The target is Cmr5, a CRISPR type III-B module-associated protein from Chloroflexota: MSTRQTQEQERAAQAWKDVRDDVKGKKEFASEYKALAASAPADIQTNGLGQTLAFWLSKGKGEHKTLYRHLSTWVVQKMGQGDDLLRWITQTDSTRYRQATVESLAFLGWLKRFAQAEL

The starting binder is a nanobody (VHH): QVQLQESGGGLVQAGSSLRLACAATGSISSFVLTGWYRQAPGKQRGMVAIIILNSNTFYADSVKGRFTISRDNAKNTVYLQMNSLKPEDTATYYCHAVKVSSTRRYFELYKYWGQGTQVTVSS

Backbone model:
């Protein structure tokens, strides 16, 4: 299968896979992930991408680790260099930081939608 | 193997200053996040200040303008300068660090806590 998809279709496909494969069916964990994904866009808009990511890593519960991994893997693959979103955005310029924020919010929109639908 | 050791706590009067230090075994430059948390008796441990790498800092509202976090990679130490101390700052203060090791195929998160140093502020 080699049909290319639009950027939104790629975001949706990966977000669906992330929720289905890593979260769905895991009872209390799924509920916690759903709640975190629901609040994440507002947290980023209020406190910024860097602070929100730092908070998740500091809490470090299963749902924080999983949502961080989903977001970090996607955004770094699409925009960054290296293997970790927080490390990269704290070392990059303000233009790329803003672009990372936009991409993060776009991807989180799909994670939130699928978490609400499937969890 | 990372260990964190706090120092600089003590008993002081309100209005005083203290400087906490957190010495790390191993390079602190490898941590994405370092910071200070505190816990008063009967309360949950709460964030006081964090610094992401060497750049972005964040503070609890109750300490903004009074506390300053800094990081000295050469000395492998994180500092918390605490000015204008109040009785409500009384708590055990814990050093905290996070290292993330990730690739597209795996993700590991390492969290480290110090043993804590007591800060007591008398009125």
């Amino acid at each position: 299968m080699s049909t290319r998809q639009t950027q939104e279709q790629e975001r949706a496909a990966q977000a669906w896979k992330d929720v289905r494969d890593d979260v769905k069916g895991k009872k209390e964990f799924a509920s916690e992930y759903k709640a975190l994904a629901a609040s994440a866009p507002a947290d980023i808009q209020t406190n910024g991408l860097g602070q929100t990511l730092a908070f998740w890593l500091s809490k470090g519960k299963g749902e924080h680790k999983t949502l961080y991994r989903h977001l970090s893997t996607w955004v770094v693959q699409k925009m960054g260099q290296g293997d970790d979103l927080l490390r990269w955005i704290t070392q990059t310029d303000s233009t790329r930081y803003r672009q990372a924020t936009v991409e993060s919010l776009a991807f989180l929109g799909w994670l939130k939608r699928f978490a609400q639908a499937e969890l | 193997q990372v260990q964190l050791q706090e120092s600089g706590g003590g008993l002081v009067q309100a209005g005083s200053s203290l400087r906490l230090a957190c010495a790390a075994t191993g390079s602190i430059s490898s941590f994405v996040l370092t910071g200070w948390y505190r816990q008063a008796p009967g309360k949950q441990r709460g964030m006081v200040a964090i610094i992401i790498l060497n750049s972005n800092t964040f503070y609890a509202d109750s300490v903004k303008g009074r506390f300053t976090i800094s990081r000295d990679n050469a000395k492998n130490t994180v500092y918390l300068q605490m000015n204008s101390l109040k009785p409500e700052d009384t708590a055990t203060y814990y050093c905290h660090a996070v290292k993330v090791s990730s690739t597209r195929r795996y993700f590991e998160l390492y969290k480290y806590w110090g043993q804590g140093t007591q800060v007591t502020v008398s009125s």

The site is mostly helical, taking in target residues G50 to K59, K65 to R69 and L86 to Q91, along with G60, D83 and D84 in loops. Numbering is sequential along each chain, not an antibody scheme. All structures and effects on binding come from a computer model, not from measurement. Each round applies substitutions to the best design so far, which at first is the starting nanobody.

What do H96Y + S102Y, both in CDR3, do for the starting design? They are expected to hurt, and are dropped. Tyrosine adds bulk at both positions, but the nanobody has no reliable placement on the target before or after, so contacts cannot explain the result.

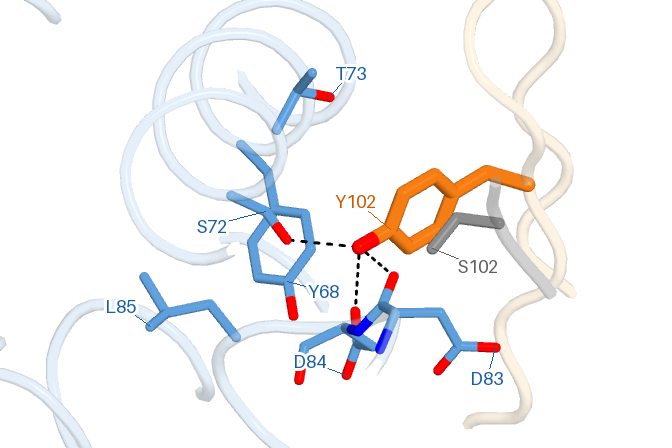
S102Y with target Y68, D83 and D84, showing the old side chain in gray, the new one in orange and target residues in blue. In every panel, a dashed line is a polar contact in that particular model; the text counts only contacts that most of the models share.

How does another CDR3 pair, V100A + S102F, compare? It underperforms the starting design in silico and is set aside. One side chain shrinks and the other becomes aromatic, yet the binding mode remains too uncertain to interpret.

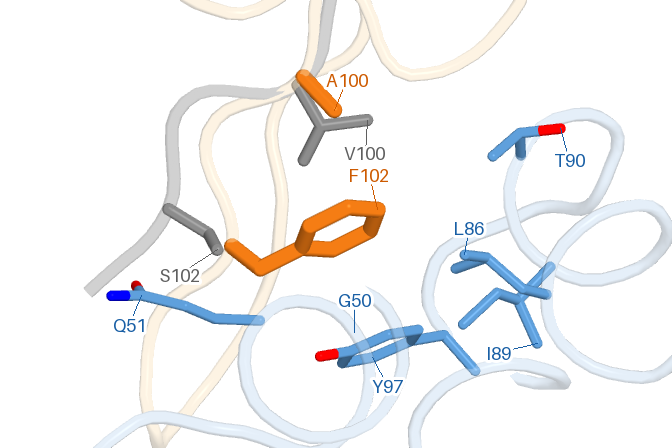
V100A + S102F with target L86, I89 and T90, the old binder overlaid on the new pose.

What happens with S30R + I52L, in CDR1 and CDR2? The calculation strongly favors this pair, which is carried forward. The nanobody now adopts a well-defined position, with R30 in a backbone hydrogen bond to target R87 and L52 resting against target G50 and T90. Leucine's branching may suit the room left by a glycine, whereas a backbone bond does not require arginine. This round alone cannot divide the credit.

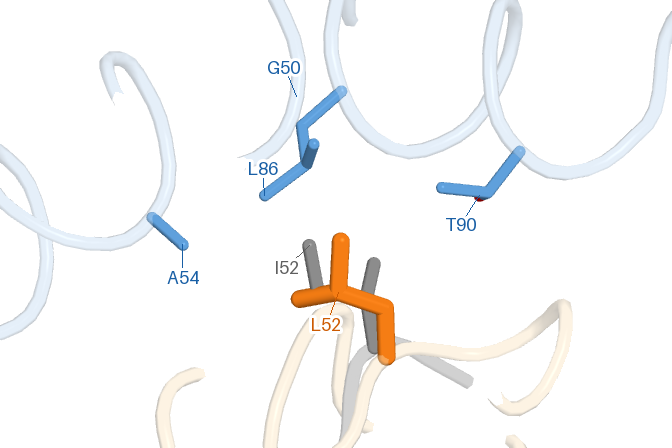
I52L with target G50, A54, L86 and T90.

Does adding a hydroxyl in CDR2, through F58Y, matter? The prediction is about the same, so F58 stays. Tyrosine preserves the ring's contact with target Q51 and adds a hydrogen bond to that residue's backbone, while binder L52 shifts from target G50 to L86. The new bond may only repay the cost of taking the hydroxyl out of water.

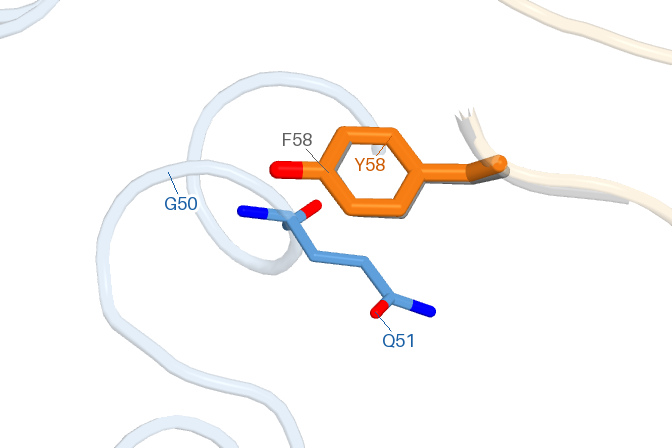
F58Y with target G50 and Q51.

What follows from enlarging side chains in CDR1 and CDR3 with V32L + L109Y? This is expected to hurt greatly, and is discarded. V32 touches target L86 and R87, but leucine reaches only R87. Y109 retains target L57 and trades G60 and K65 for Y68 and a hydrogen bond to D84. Binder F107 gains target D83, but binder S29, L52 and V100 lose their links to target R87, G50 and L57, respectively. The extra bulk plausibly unsettles neighboring loops.

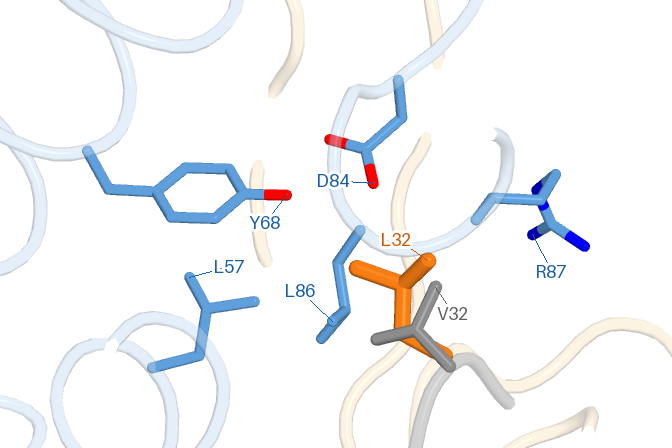
V32L with target L57, L86 and R87.

How does V32W + I50Q, in CDR1 and CDR2, fare? It is strongly disfavored by the calculation and is not kept. Tryptophan gives up valine's contact with target R87 and spreads over G50, A54, L86 and I89. Where I50 only grazes target A54 and S58, glutamine hydrogen-bonds to R87. The whole nanobody sits differently, so these contacts belong to another arrangement and cannot be read as additions to the old one.

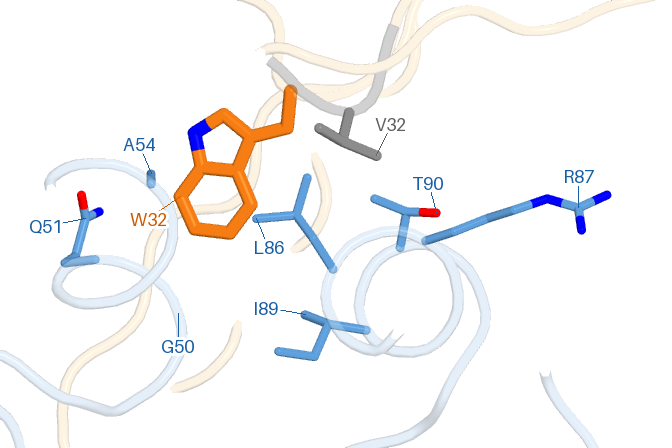
V32W with target G50, A54, L86 and I89.

What is the effect of V100Y + F107Q in CDR3? The variant underperforms badly in silico and is dropped. In the best design so far, V100 lies against target L57 and D84, and F107 against K65, Y68 and R69. After the substitutions, the nanobody can no longer be placed reliably. Crowding at position 100, loss of the ring at 107, or both could be responsible.

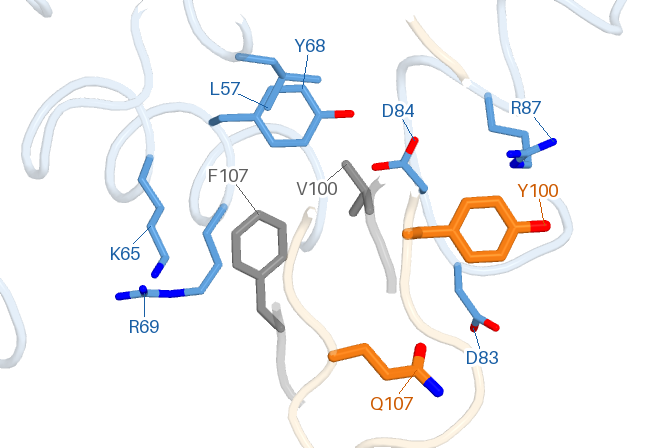
V100Y + F107Q overlaid on the earlier design's pose, with target L57, K65, Y68, R69 and D84.

What if CDR1 receives two phenylalanines, R30F + L33F? The calculation is indifferent, and neither is adopted. Position 30 keeps its backbone bond to target R87, suggesting that the arginine side chain is dispensable. Position 33 extends from target A54 to S58 and L86 as well, and binder H96 and K111 also engage target S58. These added contacts bring no net predicted benefit.

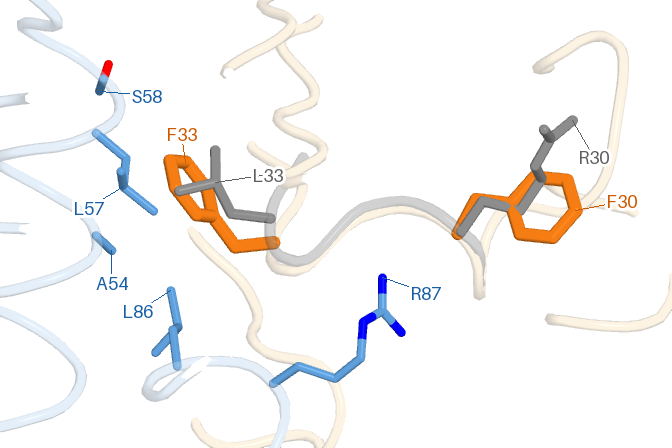
R30F + L33F with target A54, S58, L86 and R87.

How does CDR2 respond to the smaller residues of L53S + S55G? They are expected to hurt, so both are reverted. L53 leans on target R87, whereas serine hydrogen-bonds to T90 instead, and binder L52 moves from target G50 to L86. Position 55 has no persistent contact in either form. Lost packing along the arginine is a likely cause, though glycine may also loosen the loop.

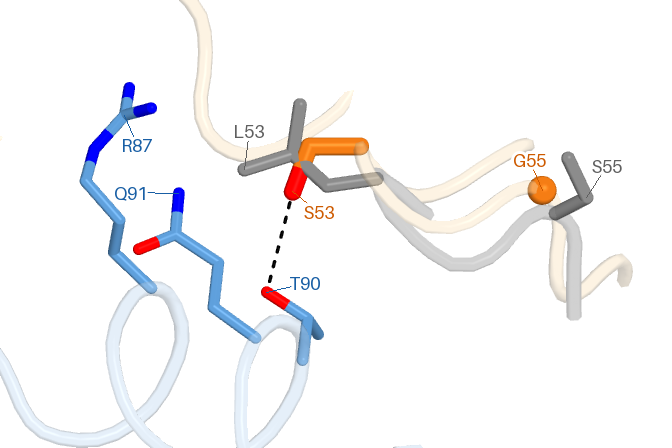
L53S + S55G with target R87, T90 and Q91.

What comes of removing one carbon in CDR2 with I50V? Valine is disfavored by the calculation, and I50 remains. Isoleucine brushes target A54 and S58, valine only S58, and binder L52 again exchanges target G50 for L86. Such light contacts explain little, although isoleucine may help support the loop.

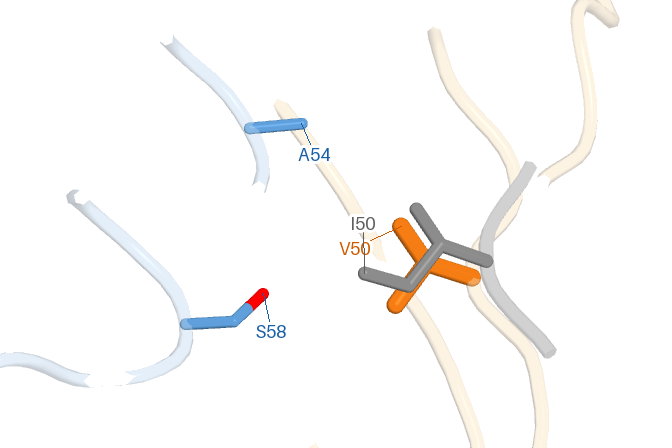
I50V with target A54 and S58.

Does replacing a CDR2 ring through F58L change the picture? The two designs perform about equally in silico, so F58 is retained. Leucine still meets target Q51 and also reaches F55, while binder L52 gains target A54 and binder H96 hydrogen-bonds to target S58. Taken with F58Y, this suggests that several sizeable side chains can cover Q51.

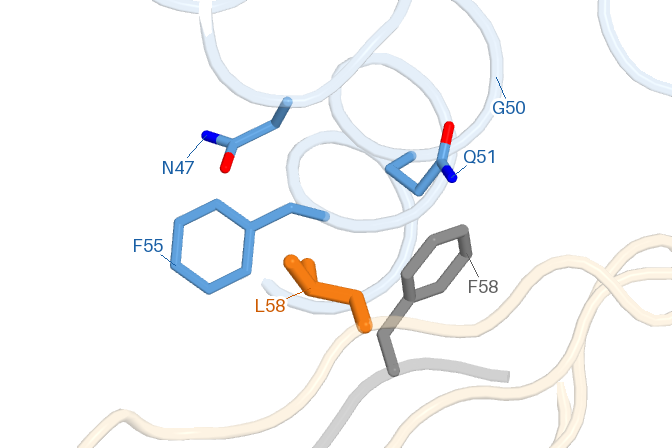
F58L with target Q51 and F55.

Where does F107Q + L109M, in CDR3, lead? It is expected to hurt severely and is rejected. Of the phenylalanine's target partners, K65, Y68 and R69, glutamine holds only R69. Methionine keeps target L57 and K65 but loses G60, and binder S102 loses its hydrogen bond to the backbone of target D83. A flat ring probably suits the tyrosine and the long carbon stems of lysine and arginine, though neither round containing F107Q tests it alone.

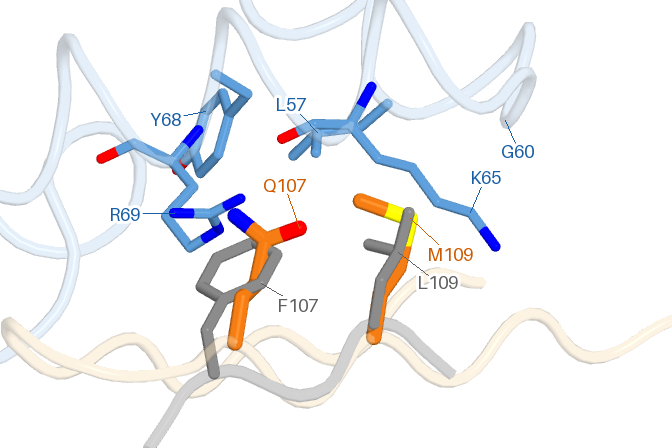
F107Q + L109M with target L57, G60, K65, Y68 and R69.

What about L109I by itself? It outperforms the best design so far in silico and takes its place. Isoleucine maintains contact with target L57 and K65 while releasing G60, and the hydrogen bond from binder K111 moves from the backbone of target K59 to that of G60. The contacts show no obvious gain, but branching nearer the backbone may steady CDR3 while preserving its hydrophobic fit.

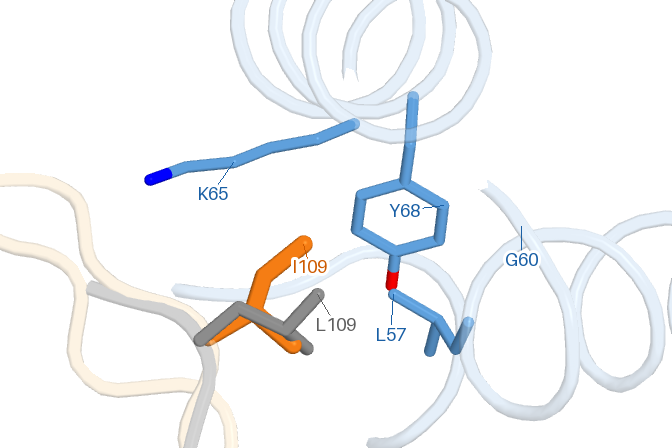
L109I with target L57, G60 and K65.

How does a negative charge in CDR2, L53D, play out? The calculation strongly disfavors it, and leucine stays. Aspartate still touches target R87, adding a salt bridge to it and a hydrogen bond to T90. Meanwhile, binder K111 rests against target G60 but loses its hydrogen bond there. Stripping water from the carboxylate may cost more than the new bonds return. As in the serine variant, bonding to T90 appears to be a poor replacement for nonpolar packing.

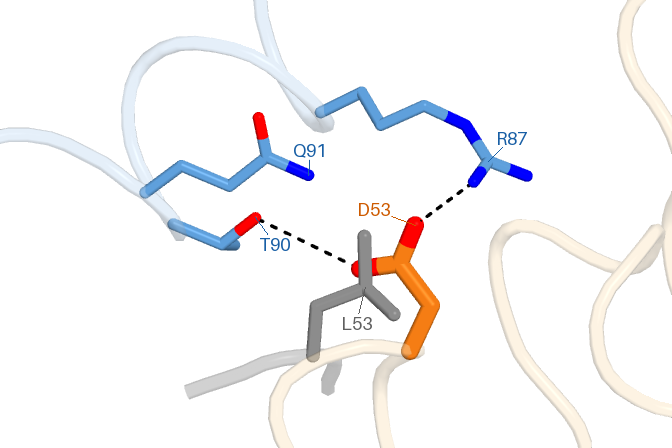
L53D with target R87, T90 and Q91.

What does V32T + L33F do in CDR1? The pair is expected to help, and both substitutions are kept. Threonine touches target L86 but no longer R87, while position 33 adds target L57 and L86 to A54. Binder F31 gains a backbone bond to target R87, and binder I109 reaches target G60. Binder K111 swaps the backbone of target G60 for that of S58, and binder V98 loses target L57. Since L33F is neutral alongside R30F, any benefit from the ring may depend on T32, R30 or I109, or threonine may supply the gain itself.

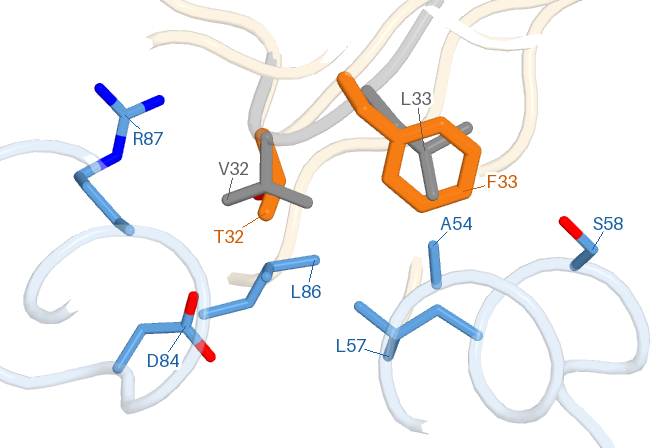
V32T + L33F with target A54, L57, L86 and R87.

The best design overall, strongly favored over the start by the calculation, carries S30R + V32T + L33F + I52L + L109I: QVQLQESGGGLVQAGSSLRLACAATGSISRFTFTGWYRQAPGKQRGMVAIILLNSNTFYADSVKGRFTISRDNAKNTVYLQMNSLKPEDTATYYCHAVKVSSTRRYFEIYKYWGQGTQVTVSS

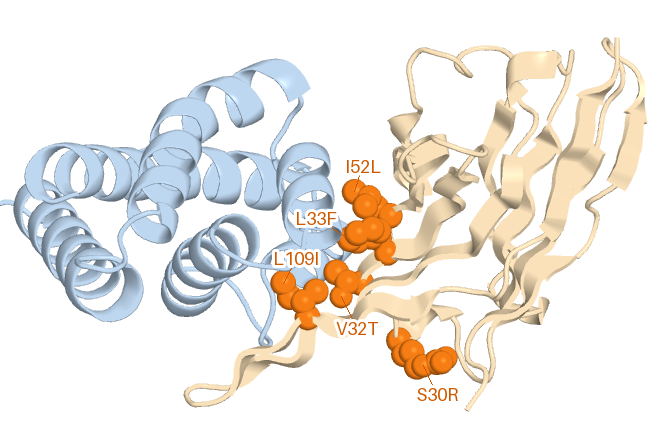
The whole final complex, with the target in pale blue, the binder in pale orange and side chains that differ from the start as orange spheres.

Against this target, the predictions favor closely fitted nonpolar side chains surrounded by hydrogen bonds. Binder F33 covers target A54, L57 and L86, and binder L52 covers G50, L86 and T90. In CDR3, V100 and I109 share target L57, while F107 lies across target K65, Y68 and R69. Around these, the backbone of binder residues 29 to 31 holds target R87, binder S102 and K111 bond to the target backbone, binder Y37 bonds to target S58, and binder E108 pairs with target K65.

The favored choices in the binder are a small branched residue at 32 beside phenylalanine at 33, isoleucine at 50 and 109, leucine at 52 and 53, and probably valine at 100 and an aromatic ring at 107. Positions 30 and 58 appear more tolerant. The predictions argue against shortening 50 or making 53 polar, even when a salt bridge results. On the weaker evidence of paired substitutions, they also argue against extra bulk at 32, rings at 100, 102 or 109, and glutamine at 107.